# Designing a minibinder against an oxidized purine nucleoside triphosphate hydrolase

The target is an oxidized purine nucleoside triphosphate hydrolase from the Parcubacteria group, possibly a single domain of the protein.

Target sequence: MTIATLGIITREYGHNREQVLLGLKRGNPKIGKGKLNGPGGKKKEIDRTILDCLWREVDEEVGIQLDLSMVRKCAVVTFWADGVPFQEVHVYRATRWEGEPHETESMTPYWYDSAELPLERMHTSDRMWFPQLVKGEKFCTNVYYREPGEGFIGIGPLFPFTDHD

Starting binder, 84 residues: MLLLLKFSAKDFTSFQNDEEAQKFAEKMADELKGMTPEEQEEAIQESHNTLLPQMQKEGASEEDIERLFKFFSELARLLMAQNQ

Predicted complex (target, then binder):
Amino acid sequence: MTIATLGIITREYGHNREQVLLGLKRGNPKIGKGKLNGPGGKKKEIDRTILDCLWREVDEEVGIQLDLSMVRKCAVVTFWADGVPFQEVHVYRATRWEGEPHETESMTPYWYDSAELPLERMHTSDRMWFPQLVKGEKFCTNVYYREPGEGFIGIGPLFPFTDHD
Amino acid sequence: MLLLLKFSAKDFTSFQNDEEAQKFAEKMADELKGMTPEEQEEAIQESHNTLLPQMQKEGASEEDIERLFKFFSELARLLMAQNQ
């Protein structure tokens, strides 16, 4: 099973408005060419923690250095095929960084209004949970495919993060 | 294990309409309300992840699979409402 990260990078825009950073993946994309996504990717052996993976992927893809002290975990999305989990995506909201987002070899980022997400340009499964994340909800959920990454079937319930009793 | 014994693929393929599925969800919510929210979530996840591949292997229709998803969505909603 693959562990991956996703950054929900947001900034203030005008009065009571928010933007989220999305972009087109570049380079050698196997899936989702032409689909918008947040920066992120698979954890590698060089990443000591999941947060190190987030920091590295955001740096590589959009050229900014996240302030990890201001990062908040907001979701875990587990992907299943044939009763077997094949990917677990750890999703983090980030609001503070050094540098300016820019195009890299991996991604062409743009700012989008959080109230007017370009859902039709995103993966079908992401449309089912991405809006809740942008609204600030925190949850775990499961996404089901016929084959790993192919043949979207559906999404399970969104369970809010539970505190230890 | 104990929680999986309460659900089977045949419970979903035998429903003739959404009203039967809804009544089954209400019954299961009553049976699970004695568990902690964490135990309820684990039960739903384990059951969903076991039943879906069983239904696919048995040739369940897209309508039956959609009913499974609606059932677990409604069950989760009922349990969250009970836990307020």
């Amino acid at each position: 099973m693959t562990i991956a990260t996703l950054g929900i990078i947001t900034r203030e825009y005008g009065h009571n408005r928010e933007q989220v950073l999305l972009g087109l993946k570049r380079g050698n994309p196997k899936i989702g060419k032409g689909k918008l996504n947040g920066p992120g990717g698979k954890k590698k052996e060089i990443d000591r923690t999941i947060l190190d993976c987030l920091w590295r992927e955001v740096d590589e893809e959009v050229g900014i250095q996240l302030d990890l002290s201001m990062v908040r975990k907001c979701a875990v999305v587990t992907f299943w095929a044939d009763g077997v989990p094949f990917q677990e995506v750890h999703v983090y909201r980030a609001t503070r960084w050094e540098g300016e987002p820019h195009e890299t070899e991996s991604m062409t980022p743009y700012w989008y209004d959080s109230a007017e997400l370009p859902l039709e340009r995103m993966h079908t499964s992401d449309r089912m949970w991405f809006p809740q994340l942008v609204k600030g909800e925190k949850f775990c959920t499961n996404v089901y495919y016929r084959e790993p990454g192919e043949g979207f079937i559906g999404i399970g319930p969104l369970f809010p993060f539970t505190d230890h009793d | 294990m104990l929680l999986l014994l309460k659900f089977s693929a045949k419970d979903f393929t035998s429903f003739q309409n959404d009203e039967e599925a809804q009544k089954f969800a209400e019954k299961m919510a009553d049976e699970l309300k004695g568990m902690t929210p964490e135990e309820q979530e684990e039960a739903i996840q384990e059951s969903h992840n076991t039943l879906l591949p069983q239904m696919q292997k048995e040739g369940a229709s897209e309508e039956d699979i959609e009913r499974l998803f609606k059932f677990f969505s409604e069950l989760a909603r009922l349990l969250m409402a009970q836990n307020q």

The site lies mainly near the target's C terminus, on the strands carrying N142, Y144 and I153 to I155 and the loop from G156 to P160. The binder faces it with helices 3 and 4.

All structures and binding outcomes here come from computation, and none has been measured. Each step changes the best design so far, called the parent, and is compared with it.

## Step 1: L52M/F69Y

What happens with a flexible methionine on helix 3 and an added hydroxyl on helix 4?

Result: L52M/F69Y is predicted to destabilize the complex severely and is dropped. In the parent, binder L52 rests on target Y144, while binder F69 lies against Y144, I153, G154 and I155. The variant cannot be placed reliably. A hydroxyl may suit that largely nonpolar patch poorly, but either change could be responsible.

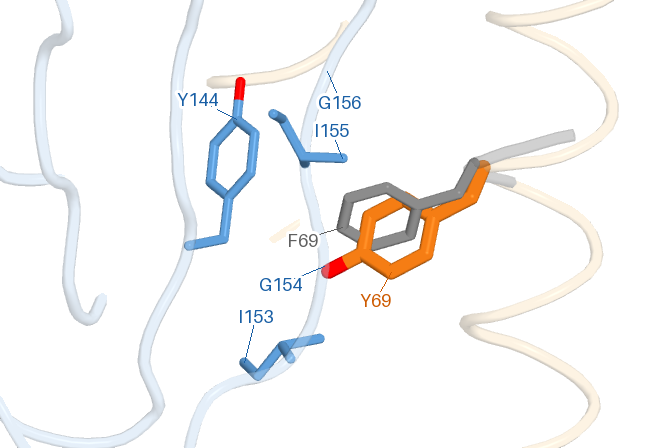
F69Y, laid onto the parent's pose, with the old side chain gray, the new one orange and target residues Y144 and I153 to G156 blue. In every panel, a dashed line is a polar contact in that particular model; the description keeps to bonds found in a majority of the models.

## Step 2: N49Q/F69M

How does the binder respond to a longer amide at 49 and methionine at 69?

Result: N49Q/F69M brings a large predicted loss, so the parent stays. Binder N49 originally touches target W80 and hydrogen bonds to Y144; the variant has no dependable binding position. Glutamine may overreach that bond, and methionine, though hydrophobic, lacks a flat ring to lay against the strand.

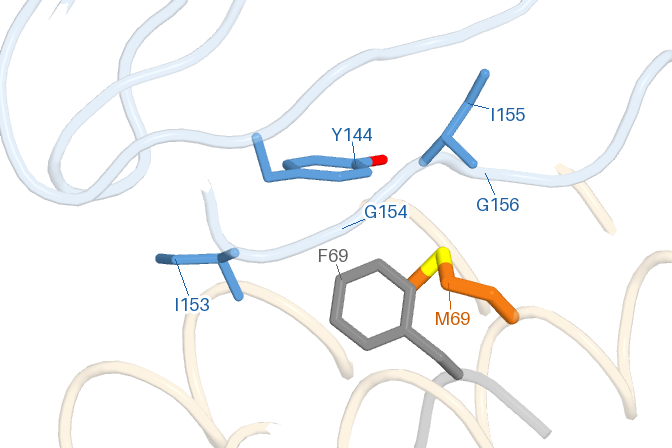
F69M beside target Y144 and I153 to G156.

## Step 3: E41Y/Q56L

What do tyrosine and leucine do toward opposite ends of helix 3?

Result: With E41Y/Q56L the modelled interface improves, and this becomes the parent. Binder E41 meets target F159; tyrosine keeps that contact, reaches C140 and hydrogen bonds to N142. Position 56 only grazes target R146 and I153, before and after. An aromatic neighbor for F159 is a plausible advantage, although the leucine may contribute.

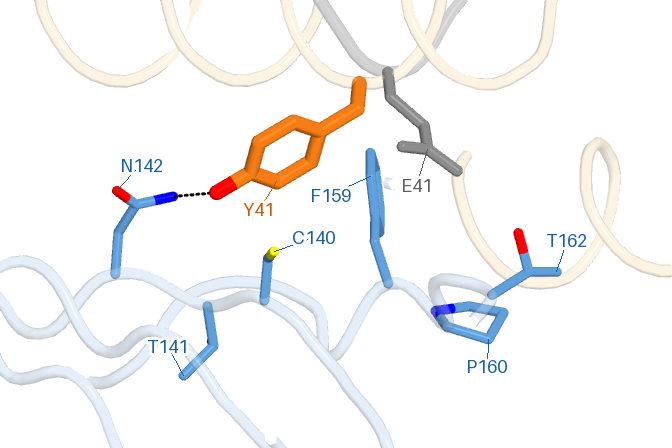
E41Y with target C140, N142 and F159.

## Step 4: I44V/H48F

What follows from trimming position 44 and making the ring at 48 nonpolar?

Result: I44V/H48F is predicted to be neutral and is not kept. Binder V44 touches target F159 as isoleucine does, and F48 takes over histidine's contact with target Y144. Both preserve the general shape of the side chain, which may explain the tolerance.

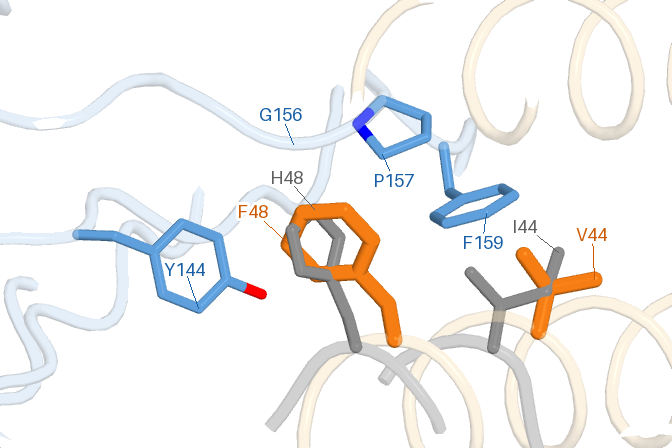
H48F and I44V near target Y144, P157 and F159.

## Step 5: F69H/M80L

How do histidine and leucine fare on helix 4?

Result: F69H/M80L is predicted to bind far worse and is discarded. The parent sets F69 against target Y144 and I153 to I155, and M80 against F159 and P160. No trustworthy arrangement emerges for the variant. Histidine is smaller and more polar than phenylalanine, so aromaticity alone may be insufficient, though M80L is not tested separately.

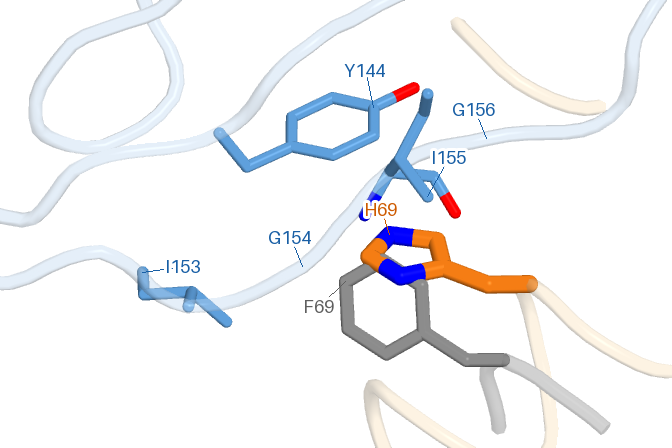
F69H beside target Y144 and I153 to G156.

## Step 6: N49W/F72I

What is the effect of adding a ring at 49 and removing one at 72?

Result: The modelled interface deteriorates sharply with N49W/F72I, and the parent stands. Binder N49 sits against target W80 and Y144, while F72 just brushes P157. The variant's placement is uncertain. Tryptophan could crowd the target's rings, or losing F72 could disturb the binder's own packing.

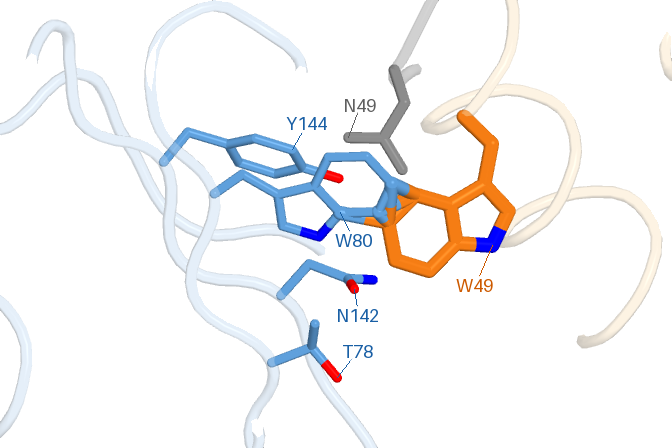
N49W among target T78, W80, N142 and Y144.

## Step 7: Y41F/M80R

What happens when position 41 loses its hydroxyl and position 80 gains a charge?

Result: Y41F/M80R is predicted to be neutral, so it is left behind. Binder F41 gives up the hydrogen bond to target N142, retains C140 and F159, and adds T141. Binder R80 trades methionine's contacts with F159 and P160 for a hydrogen bond to the L158 backbone. The tyrosine's bond seems dispensable, unless the changes offset each other.

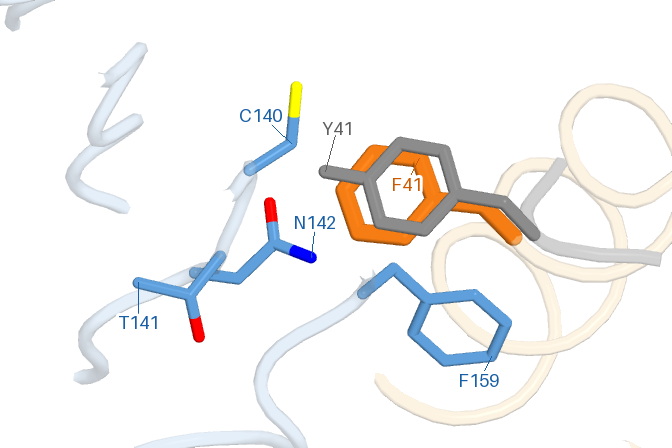
Y41F with target C140, T141, N142 and F159.

## Step 8: L52Y/F72I

How does tyrosine at 52 combine with isoleucine at 72?

Result: L52Y/F72I is predicted to be strongly deleterious and is rejected. Binder L52 contacts target Y144 and F72 skims P157 in the parent, but the variant finds no reliable fit. F72I is shared with step 6, which makes it suspect, yet each time it accompanies a bulky change that could itself be disruptive.

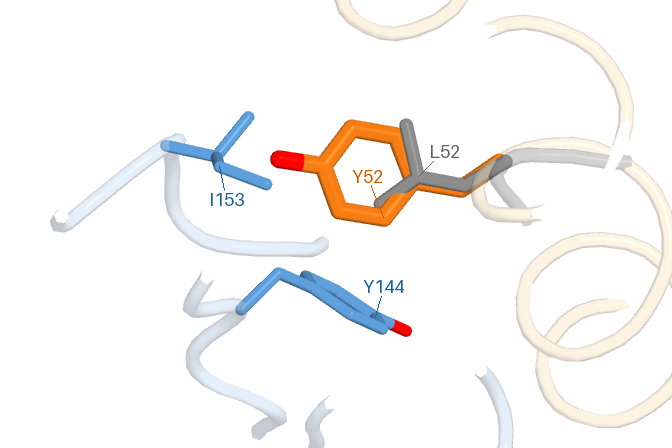
L52Y, laid onto the parent's pose, near target Y144 and I153.

## Step 9: N49I/F72L

What do aliphatic side chains at both 49 and 72 do?

Result: N49I/F72L gives a predicted loss and is not retained. Binder I49 keeps target W80 but loses Y144, which now hydrogen bonds to binder H48. L72 remains at the fringe of target P157. Together with steps 2 and 6, this suggests that small, polar asparagine suits position 49, though it is never changed alone.

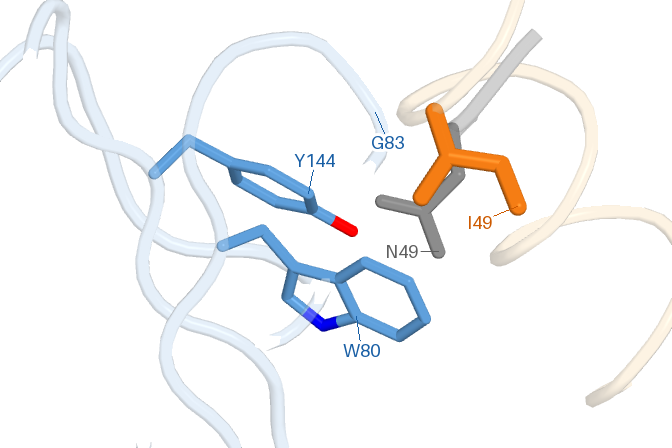
N49I near target W80, G83 and Y144.

## Step 10: E38K/I44V

What comes of reversing the charge at 38 while shortening position 44?

Result: E38K/I44V is predicted to stabilize the complex, and both changes enter the parent. Binder E38 has no persistent target contact, whereas lysine lightly touches T162. V44 maintains the contact with target F159. These contacts explain little. Lysine might complement the target's acidic C terminus, but its effect is not isolated.

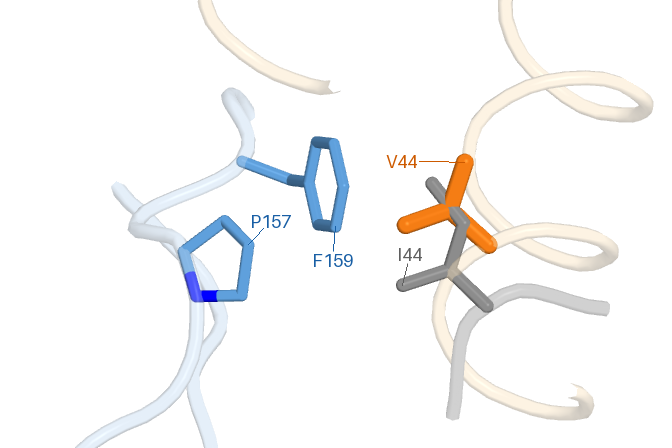
I44V beside target P157 and F159.

## Step 11: Y41F/F69A

How does the design respond to phenylalanine at 41 and alanine at 69?

Result: A large predicted loss follows Y41F/F69A, leaving the parent unchanged. Binder Y41 now lies against target F159 and P160, and F69 still covers Y144 and I153 to I155. The variant cannot be positioned with confidence. Since Y41F is tolerated in step 7, removal of the ring at 69 is the likelier cause.

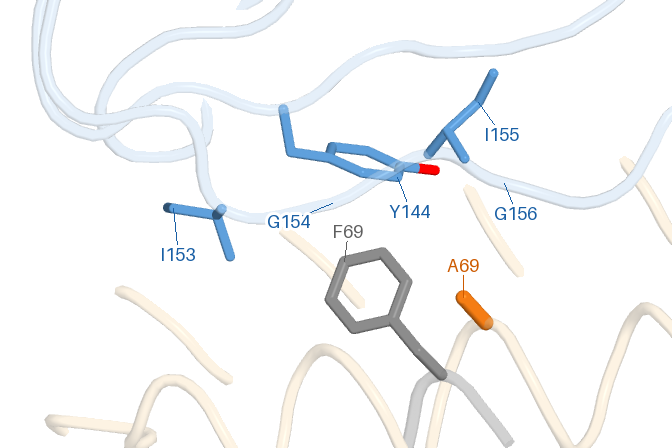
F69A beside target Y144 and I153 to G156.

## Step 12: Q45N/I65K

What follows from a shorter amide at 45 and a lysine at 65?

Result: Q45N/I65K is predicted to bind much worse and is set aside. Binder N45 keeps target F159 but loses glutamine's hydrogen bond to N142. I65 only grazes target R146 and I153, while K65 hydrogen bonds to the I153 backbone.

The binder shifts: V44 gains target P157, but Y41 leaves P160, L56 leaves I153 and F69 leaves Y144. The new bond apparently cannot compensate, and a positive charge near target R146 may also be unfavorable.

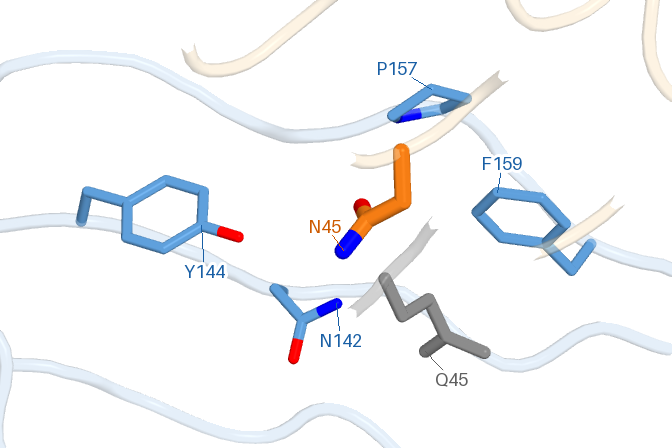
Q45N with target N142, Y144, P157 and F159.

## Step 13: Y41S/F69M

What happens when serine and methionine replace the rings at 41 and 69?

Result: Y41S/F69M is predicted to destabilize the complex greatly and goes no further. In the parent these rings cover target F159 and P160, and Y144 and I153 to I155, respectively. The variant has no credible docked position. Every replacement of F69 accompanies a large predicted loss, suggesting a need for its flat, nonpolar ring, though each has a partner change.

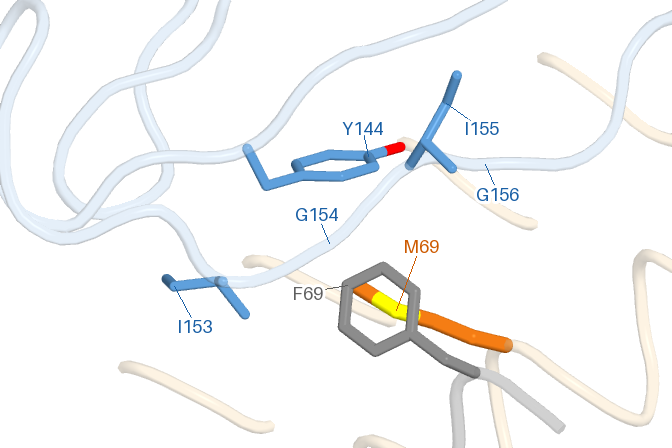
F69M next to target Y144 and I153 to G156.

## Step 14: L52I/P53L

How do isoleucine and leucine behave side by side in helix 3?

Result: L52I/P53L is predicted to be deleterious, so the parent remains. Binder positions 52 and 53 still touch target Y144 and G83, respectively. Elsewhere, binder Q45 loses its hydrogen bond to N142 and H48 loses contact with Y144. Altered branching or removal of the proline may change how the helix presents its other side chains.

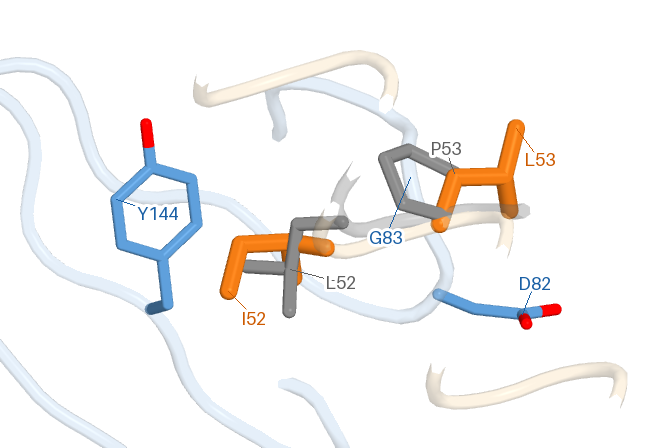
P53L and L52I near target D82, G83 and Y144.

## Step 15: Q45E/A76V

What do an acid at 45 and a larger nonpolar group at 76 do?

Result: Q45E/A76V produces a predicted gain and becomes the parent. Binder E45 stays against target F159 without the hydrogen bond to N142. Binder A76 touches P157 and F159, whereas valine touches only F159.

The binder also moves. H48 leaves target Y144, meets P157 and hydrogen bonds to the I155 backbone. L52 switches from Y144 to I153, and N49 loses W80. The benefit may come from this new seating, which cannot be assigned to either change.

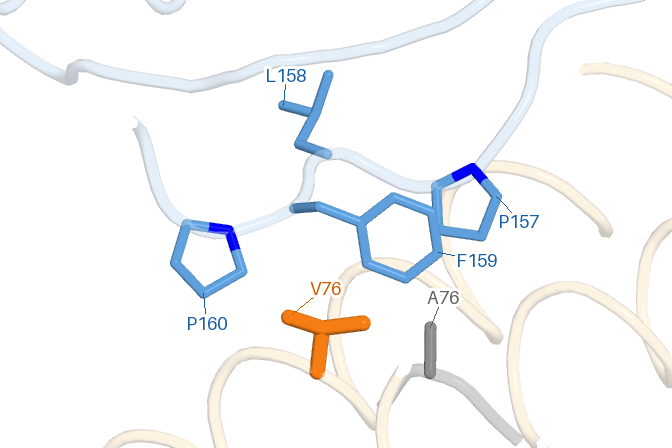
A76V beside target P157 to P160.

## Step 16: T13I/D30E

What is the effect of changing helices 1 and 2?

Result: The modelled interface deteriorates with T13I/D30E, and neither change is kept. Neither binder position has a lasting target contact before or after, although V44 gains contact with target P157. The contacts do not explain the loss; an effect on the binder's fold is possible.

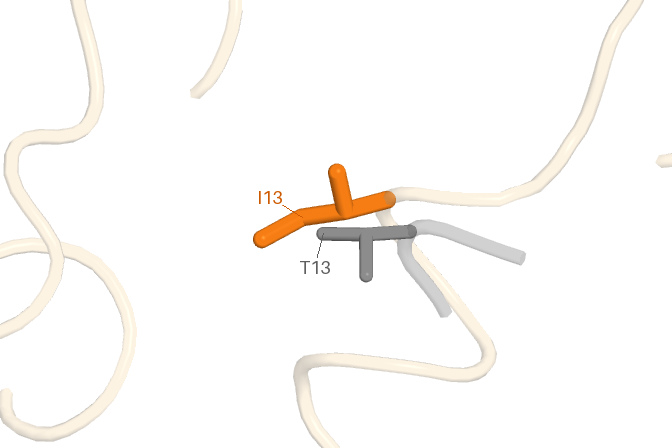
T13I, with no target residue close enough to draw.

## Step 17: P53F/M80K

How does the binder fare with a ring at 53 and a lysine at 80?

Result: P53F/M80K is predicted to bind about as well as the parent, which is retained. Binder P53 has no steady contact at this stage, while F53 reaches target W80, G83 and Y144. K80 preserves methionine's contact with P160 and hydrogen bonds to the L158 backbone.

As the binder shifts, H48 and N49 settle against Y144, with H48 moving its hydrogen bond there from I155. L52 loses I153, and binder E66 loses target M128. Gains and losses appear to cancel.

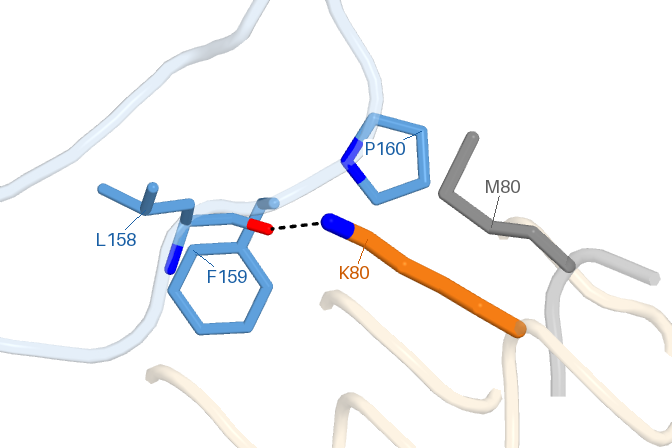
M80K with target L158, F159 and P160.

## Step 18: V44I/V76E

What happens when isoleucine returns at 44 and glutamate enters at 76?

Result: V44I/V76E is predicted to be highly deleterious and is dropped. Binder I44 still touches target F159, but E76 exchanges that ring for P157 and a hydrogen bond to the L158 backbone.

The binder slides, with H48 returning from I155 and P157 to Y144, N49 regaining W80 and L52 losing I153. Because earlier parents accommodate I44, a charge against this nonpolar loop is the more probable cause.

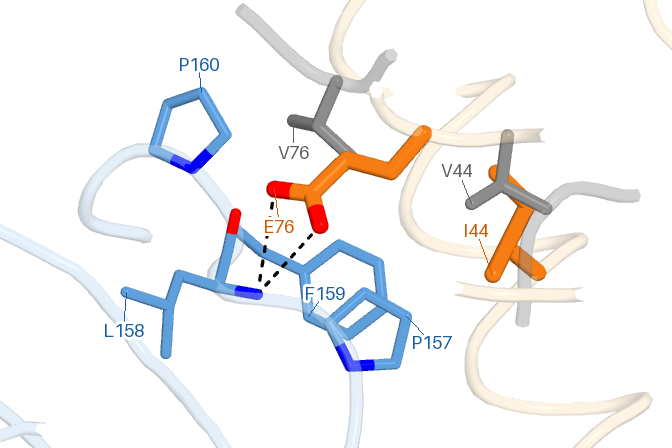
V76E and V44I near target P157 to P160.

## The final design

The best design comes from step 15. It carries E38K/E41Y/I44V/Q45E/Q56L/A76V, has a confidently modelled interface and is predicted to bind far better than the starting binder.

Final sequence: MLLLLKFSAKDFTSFQNDEEAQKFAEKMADELKGMTPKEQYEAVEESHNTLLPQMLKEGASEEDIERLFKFFSELVRLLMAQNQ

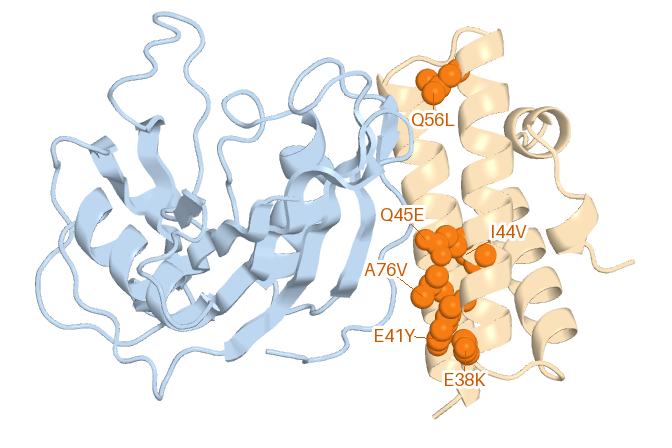
The final complex, with the target pale blue, the binder pale orange and side chains that differ from the start as orange spheres.

## What this target wants from a binder

The predictions favor mostly nonpolar cover along target I153 to P160. Since changes come in pairs, individual preferences remain inferences.

Phenylalanine at binder position 69 is the clearest preference; it finally lies against target M128, I155, G156 and L158. Around target F159, the predictions favor an aromatic ring at 41 and compact valines at 44 and 76, alongside E45. Binder L52 and L56 cover target I153, and F72 covers P157.

Polar binder side chains complete the modelled interface: H48 hydrogen bonds to the I155 backbone, N49 to Y144 and S73 to the L158 backbone. Binder position 80, beside target P160, appears permissive, accepting methionine, lysine or arginine.

The predictions argue against replacing binder F69, N49, L52 or F72, and against a charge at 76 or the Q45N/I65K pair. They give little reason to pursue a new hydrogen bond at the expense of nonpolar packing.